# Swaps in a minibinder designed against a DNA polymerase V subunit

The target was the autoproteolytic subunit of translesion error-prone DNA polymerase V from a Marinimicrobia bacterium.

Target sequence: MQLKSPKPYLPKIMAGFPSPAEDFTELSISLDQALVKNPPATFMAYAEGESMIDIGIHHGDIVIVDRSLTPCNGDIIVAVLEGGFLIKQFSKTKTHIRLIPHNSKYPIIYIKEDSDFQVWGVVVHSIRSYR

Starting binder sequence: SKKERKRQILQFIQVHLQFLQAAFEKAKAAGDKEQIAEVREQFAASMEFFEKQFGGASDDEDEKELEKEMKELFKKLQ

Predicted structure:
């Protein structure tokens, strides 16, 4: 007999028109169950700076990083470049890797073969506090 | 500063290693073989990350301290 853990159900709240409340099958809500696929690989950090504001990541937001994922084109990553951490969009072609900001005030960074560059992990969520 | 950047990298690795140790104990208590394997894989990835960032002999006390912690955790994960 196999037992499967159900995926947590989260009710939906209309941003425009009111809707009836929906029942849900889970009475206990765990943020880990809702947001974390691979707990051993999951890392949390505060975002610093403004280079990603156009995708909704602002200074002081929490980012949830999955270190088990191999970056694909379009992923947001945390990486070390020349000894410092950064958050950028990952783009890889046959000839080069680019780190793309989501803020027009910041330049695209081109990674050379001799660059001190290493991916820490893939950003899978951001959490913004309004209080 | 270059020294502060190094300290931050070491701190990120250390925080994740503490998480891995806790995840290992939880997975071991639950008999969760898949999670145990994932912890070991993530530990190996963290060791590789450390070596690439700080490979070679170093007199830096923070690097030595973290390397010692990694060796101790390696034994516990066996």
């Amino acid at each position: 007999m196999q037992l499967k853990s159900p995926k947590p159900y989260l009710p939906k709240i209309m941003a425009g028109f009111p809707s009836p409340a929906e029942d849900f099958t889970e009475l206990s809500i765990s943020l880990d169950q809702a947001l974390v696929k691979n707990p051993p690989a999951t890392f949390m950090a505060y975002a610093e700076g403004e280079s990603m504001i156009d995708i909704g990541i602002h200074h002081g937001d929490i980012v949830i990083v999955d270190r088990s994922l191999t970056p694909c084109n379009g992923d947001i990553i945390v990486a070390v470049l020349e000894g410092g951490f950064l958050i950028k969009q990952f783009s890889k072609t046959k000839t080069h890797i680019r780190l793309i900001p989501h803020n027009s005030k910041y330049p695209i960074i081109y990674i050379k073969e001799d660059s001190d560059f290493q991916v820490w992990g893939v950003v899978v969520h951001s959490i913004r506090s309004y209080r | 500063s270059k020294k502060e950047r190094k300290r931050q990298i070491l701190q990120f690795i250390q925080v994740h290693l503490q998480f891995l140790q806790a995840a290992f104990e939880k997975a071991k208590a639950a008999g969760d073989k898949e999670q145990i394997a994932e912890v070991r894989e993530q530990f190996a990835a963290s060791m590789e990350f450390f070596e690439k960032q700080f490979g070679g002999a170093s007199d830096d006390e923070d690097e030595k301290e973290l390397e010692k912690e990694m060796k101790e955790l390696f034994k516990k994960l066996q």

All structures were modelled, and every binding outcome is a prediction drawn from them, not a measurement.

## 1. E38D

Binder Glu38, on helix 2, hydrogen-bonded to target Asn38 and touched Pro40. Grafting E38D onto the starting design, the initial baseline, greatly loosened its predicted grip. The mutant could not be placed reliably. Aspartate keeps the charge but may have been too short to reach Asn38.

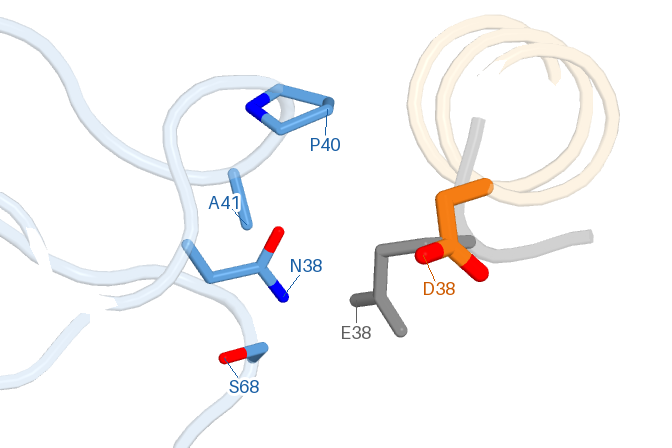
E38D near target Asn38, Pro40, Ala41 and Ser68, with the old side chain gray, the new one orange and target residues blue. In every panel, a dashed line is a polar contact in that particular model; some don't hold up in repeat predictions, and the text doesn't count them.

## 2. H16W

Binder His16, on helix 1, hydrogen-bonded to the target's Arg67 and Pro40 backbone and lay against Phe43 and Trp120. For H16W, predicted binding was sharply down. No dependable binding mode emerged, perhaps because the bulky indole could neither fit nor reproduce histidine's hydrogen bonds.

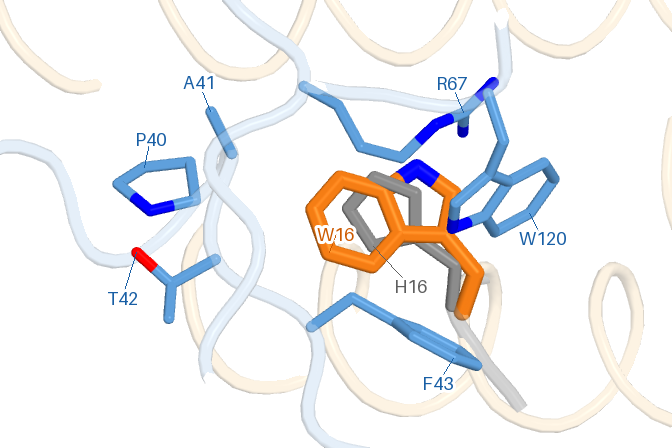
H16W, overlaid on the baseline pose, near target Pro40, Phe43, Arg67 and Trp120.

## 3. Q42N

Binder Gln42, on helix 2, rested against target Pro40 and Ala41. With Q42N, modelled binding got much worse. The mutant's position was uncertain; the shorter amide probably offered too little nonpolar surface to these residues.

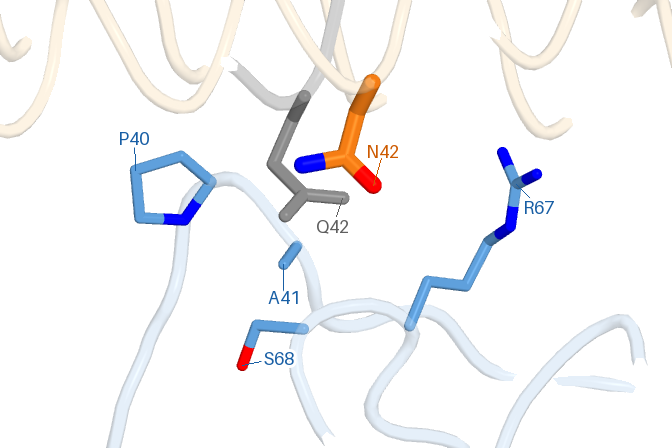
Q42N near target Pro40, Ala41, Arg67 and Ser68.

## 4. F49N

Binder Phe49, on helix 2, lay against target Gln118 and Trp120. Introducing F49N greatly weakened the predicted hold. The complex could not be modelled with confidence, plausibly because a small polar group cannot cover tryptophan as an aromatic ring does.

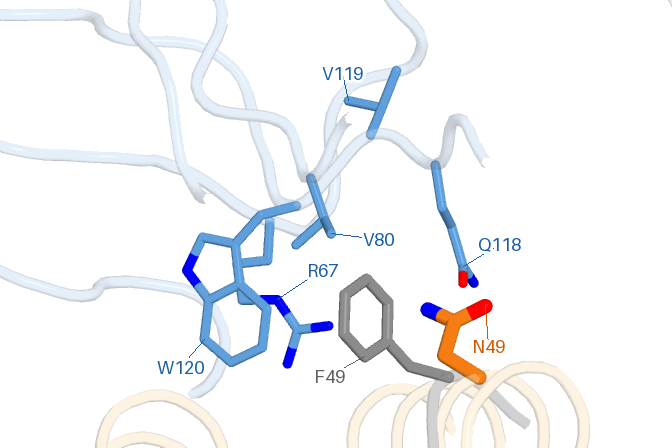
F49N, overlaid on the baseline pose, near target Val80, Gln118 and Trp120.

## 5. F49L

F49L replaced the same ring, which touched target Gln118 and Trp120, with an aliphatic side chain. Computed binding fell steeply. Leu49 kept Trp120 but lost Gln118. Binder Glu38 and Gln42 gained contacts, while helix 1 lost some with target Ala45, Val80 and Phe85. Together, the swaps at 49 suggested that hydrophobicity was insufficient without the ring's size or flat shape.

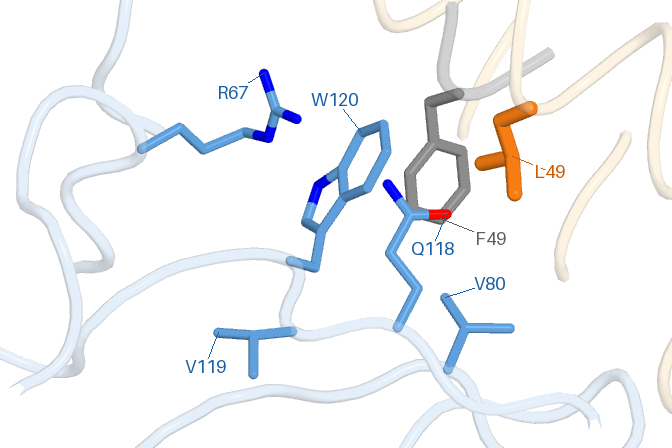
F49L near target Val80, Gln118 and Trp120.

## 6. R5Y

Binder Arg5, on helix 1, hydrogen-bonded to the target's Glu82 backbone and lay along Gly83 and Gly84. Under R5Y, binding was predicted to get worse. Tyr5 still covered the glycines, but the hydrogen bond disappeared and binder Phe12 lost target Ala45. A flexible, positive side chain may suit this acidic loop better than a rigid ring.

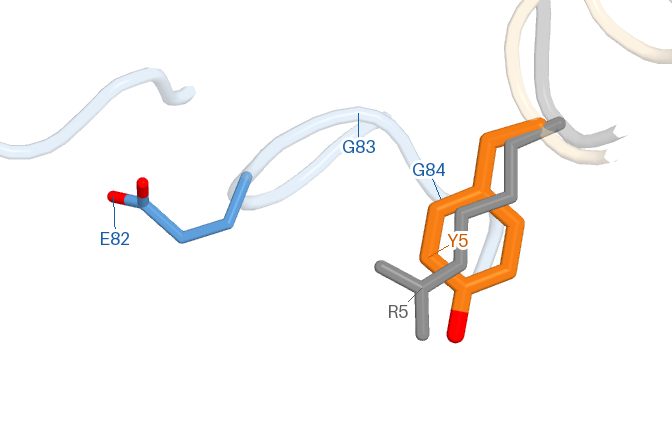
R5Y beside target Glu82, Gly83 and Gly84.

## 7. I9L

Binder Ile9, on helix 1, nestled against target Val80, Gly83 and Phe85. Placing I9L on the baseline loosened its modelled grip. Leu9 retained Val80 and Phe85 but not Gly83. Because the two residues are isomers, the position of the branch probably mattered.

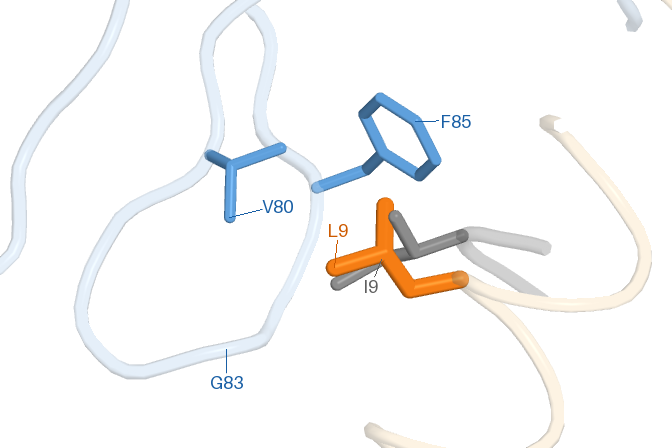
I9L near target Val80, Gly83 and Phe85.

## 8. Q42L

Q42L put a nonpolar side chain where binder Gln42 met target Pro40 and Ala41. Predicted binding was up, and the mutant became the baseline. Leu42 kept those contacts and extended to Arg67 and Ser68. Binder His16 gained target Ala41 and Gln53 gained Val80, although Glu38 lost Pro40. Since leucine and asparagine are similar in size, their opposite outcomes pointed to a preference for nonpolar surface here.

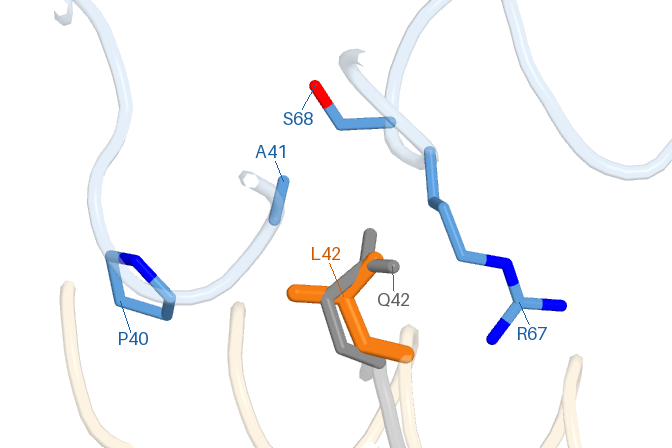
Q42L near target Pro40, Ala41, Arg67 and Ser68.

## 9. F19N

Binder Phe19, on helix 1, only grazed target Thr42. With F19N, computed binding got better, and the swap was carried forward alongside Q42L. Asn19 was equally marginal, and binder Leu42 lost target Arg67, so the contacts did not explain the gain. A polar residue may simply have suited this edge of the interface.

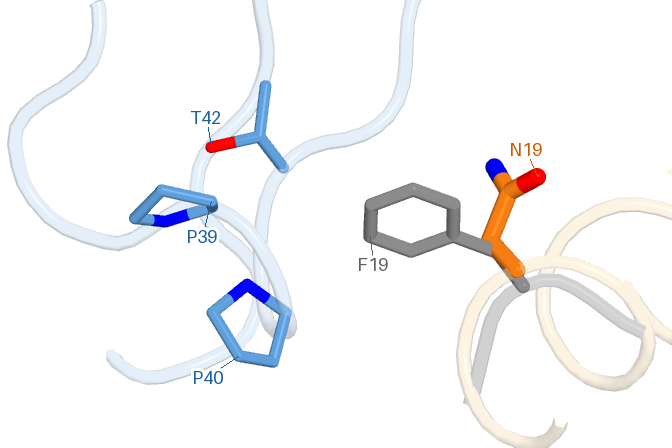
F19N near target Pro39, Pro40 and Thr42.

## 10. Q53F

Binder Gln53, on helix 2, touched target Val80 and hydrogen-bonded to Gln118. Adding Q53F greatly loosened the baseline's predicted grip. Phe53 touched both residues but could not form the hydrogen bond. Binder Val39 lost target Pro40, while Arg5 and Leu42 recovered contacts with the Glu82 backbone and Arg67, respectively. The lost pairing with Gln118, or the ring's bulk, probably outweighed these gains.

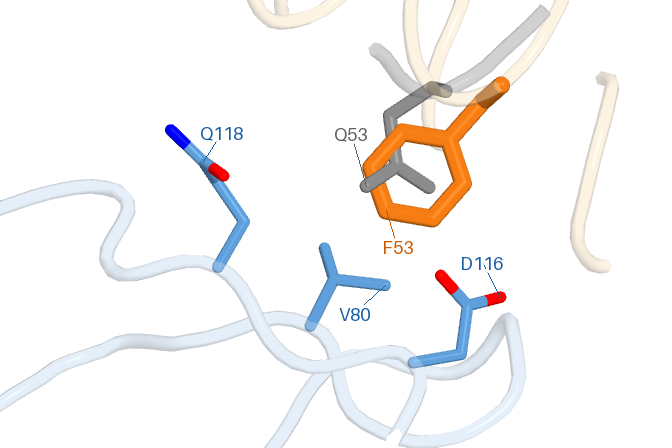
Q53F near target Val80, Asp116 and Gln118.

## 11. K52R

Binder Lys52, on helix 2, leaned on target Gln118. For K52R, modelled binding was essentially flat, and the swap was not kept. Arg52 preserved that contact and added a hydrogen bond to the target's Phe117 backbone. Such a peripheral bond may offer little advantage over bonding to water.

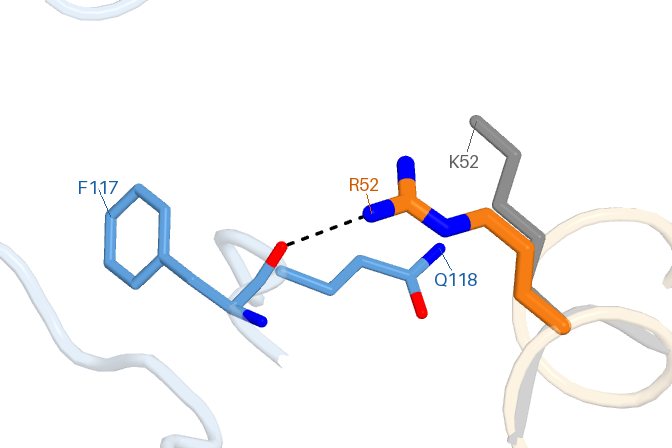
K52R beside target Phe117 and Gln118.

## 12. A23H

Binder Ala23, on helix 1, touched target Pro40. With A23H, binding was predicted to get better, and the swap joined Q42L and F19N in the baseline. His23 lay against both Pro39 and Pro40, and binder Asn19 now hydrogen-bonded to the backbones of those prolines. The imidazole probably covered more of their rings and helped position the neighbouring amide.

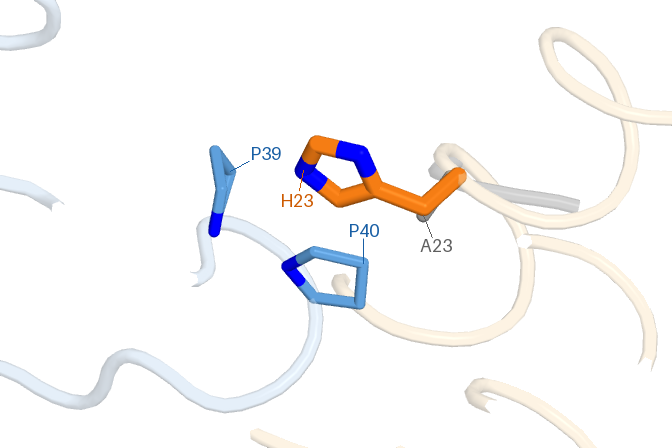
A23H beside target Pro39 and Pro40.

## 13. F12M

Binder Phe12, on helix 1, sat among target Phe43, Ala45, Phe85 and Trp120. Grafting on F12M weakened the computed hold. Met12 kept the aromatic partners but lost Ala45, suggesting that a slender, flexible chain filled this hydrophobic patch less well than a ring.

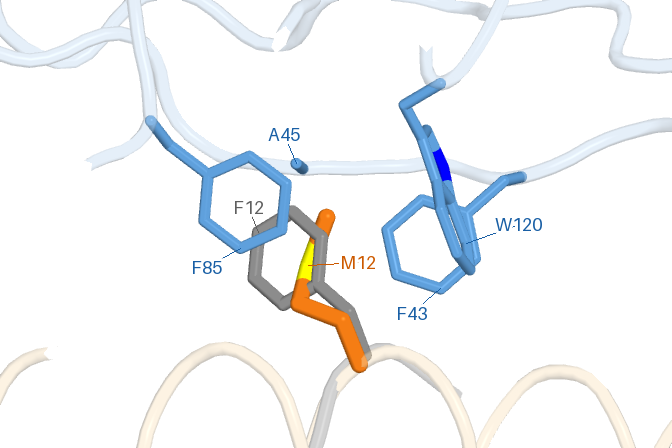
F12M among target Phe43, Ala45, Phe85 and Trp120.

## 14. K52R

K52R was repeated on the baseline containing His23, where binder Lys52 still touched target Gln118. Predicted binding was about level, and lysine was retained. Arginine again touched Gln118 and bonded to the target's Phe117 backbone, so either long, basic side chain seemed adequate.

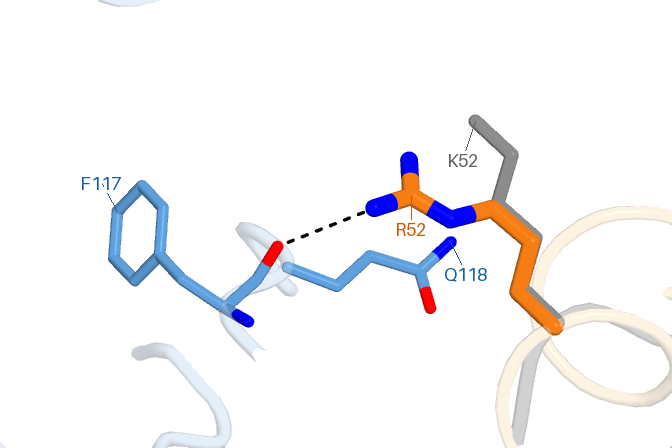
K52R beside target Phe117 and Gln118.

## 15. I9N

I9N placed an amide where binder Ile9 met target Val80, Gly83 and Phe85. Modelled binding got far worse. No trustworthy arrangement of the complex was found. Burying a polar group against this largely nonpolar surface was probably costlier than the change of shape introduced by leucine.

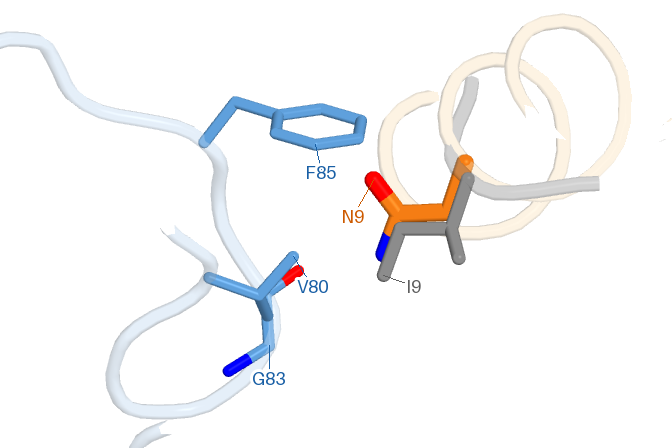
I9N, overlaid on the baseline pose, near target Val80, Gly83 and Phe85.

## 16. E48Q

Binder Glu48, on helix 2, only brushed target Gln118. Introducing E48Q left the predicted grip about unchanged, and the swap was not adopted. Gln48 was just as remote, which suggested that this charge mattered little to the interface.

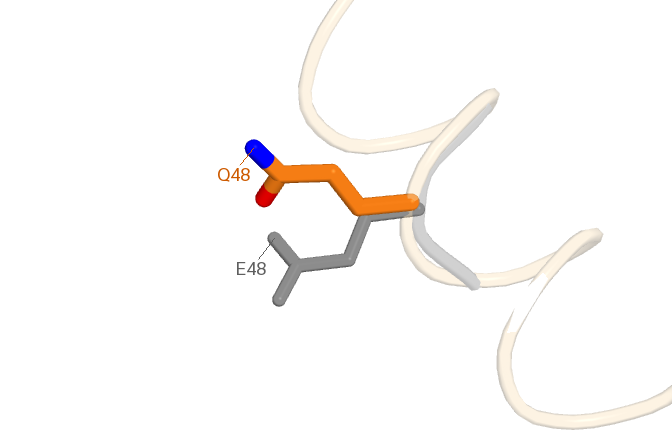
E48Q, with no target residue close enough to be drawn.

## 17. I9L

I9L was repeated on the current baseline, in which binder Ile9 still contacted target Val80, Gly83 and Phe85. Computed binding was down, and isoleucine stayed. Leu9 touched only Phe85, although binder Arg5 regained its hydrogen bond to the target's Glu82 backbone. Both leucine mutants lost Gly83, supporting the inference that isoleucine's shape fitted better.

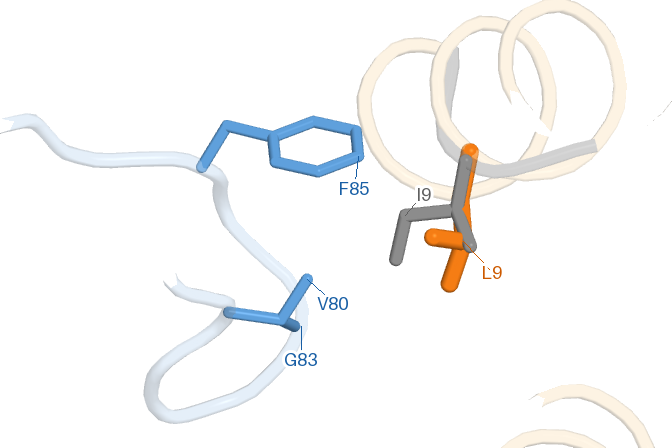
I9L near target Val80, Gly83 and Phe85.

## Final design and the target's preferences

The best design combined Q42L, F19N and A23H. Its interface was modelled with confidence, and it was predicted to bind far better than the starting design.

Final binder sequence: SKKERKRQILQFIQVHLQNLQAHFEKAKAAGDKEQIAEVRELFAASMEFFEKQFGGASDDEDEKELEKEMKELFKKLQ

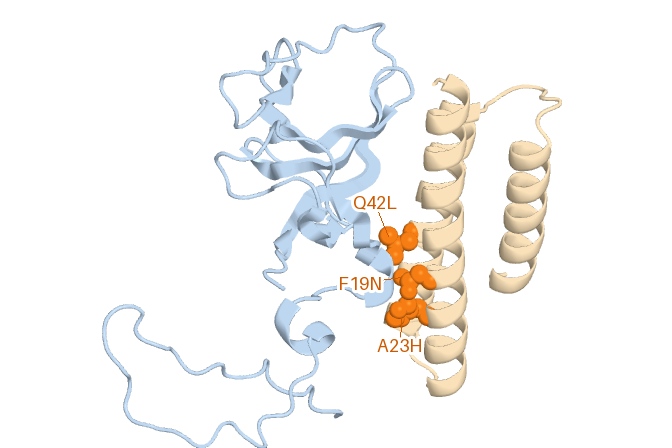
The final complex, with the target pale blue, the binder pale orange and side chains that differ from the start shown as orange spheres.

The predictions favored closely fitted hydrophobic side chains against the target's strands: β-branched Ile9 on Val80 and Phe85, aromatic Phe12 among Phe43, Ala45, Phe85 and Trp120, and aromatic Phe49 on Gln118 and Trp120. Asparagine or leucine at binder positions 9 and 49, and methionine at 12, all weakened predicted binding.

Around this core, the predictions favored keeping the binder's polar partners: His16 for target Arg67 and the Pro40 backbone, Glu38 for target Asn38, and Gln53 for target Gln118. Larger rings at 16 and 53 and a shorter acid at 38 were swaps to avoid. Arginine was preferred to tyrosine at 5, although its hydrogen bond was absent from the final model. Positions 48 and 52 tolerated conservative swaps without predicted benefit.

All the modelled gains lay around target Pro39 to Thr42. There, the predictions favored nonpolar Leu42 over either amide, the His23 ring against the prolines, and a small polar Asn19 able to bond to their backbone.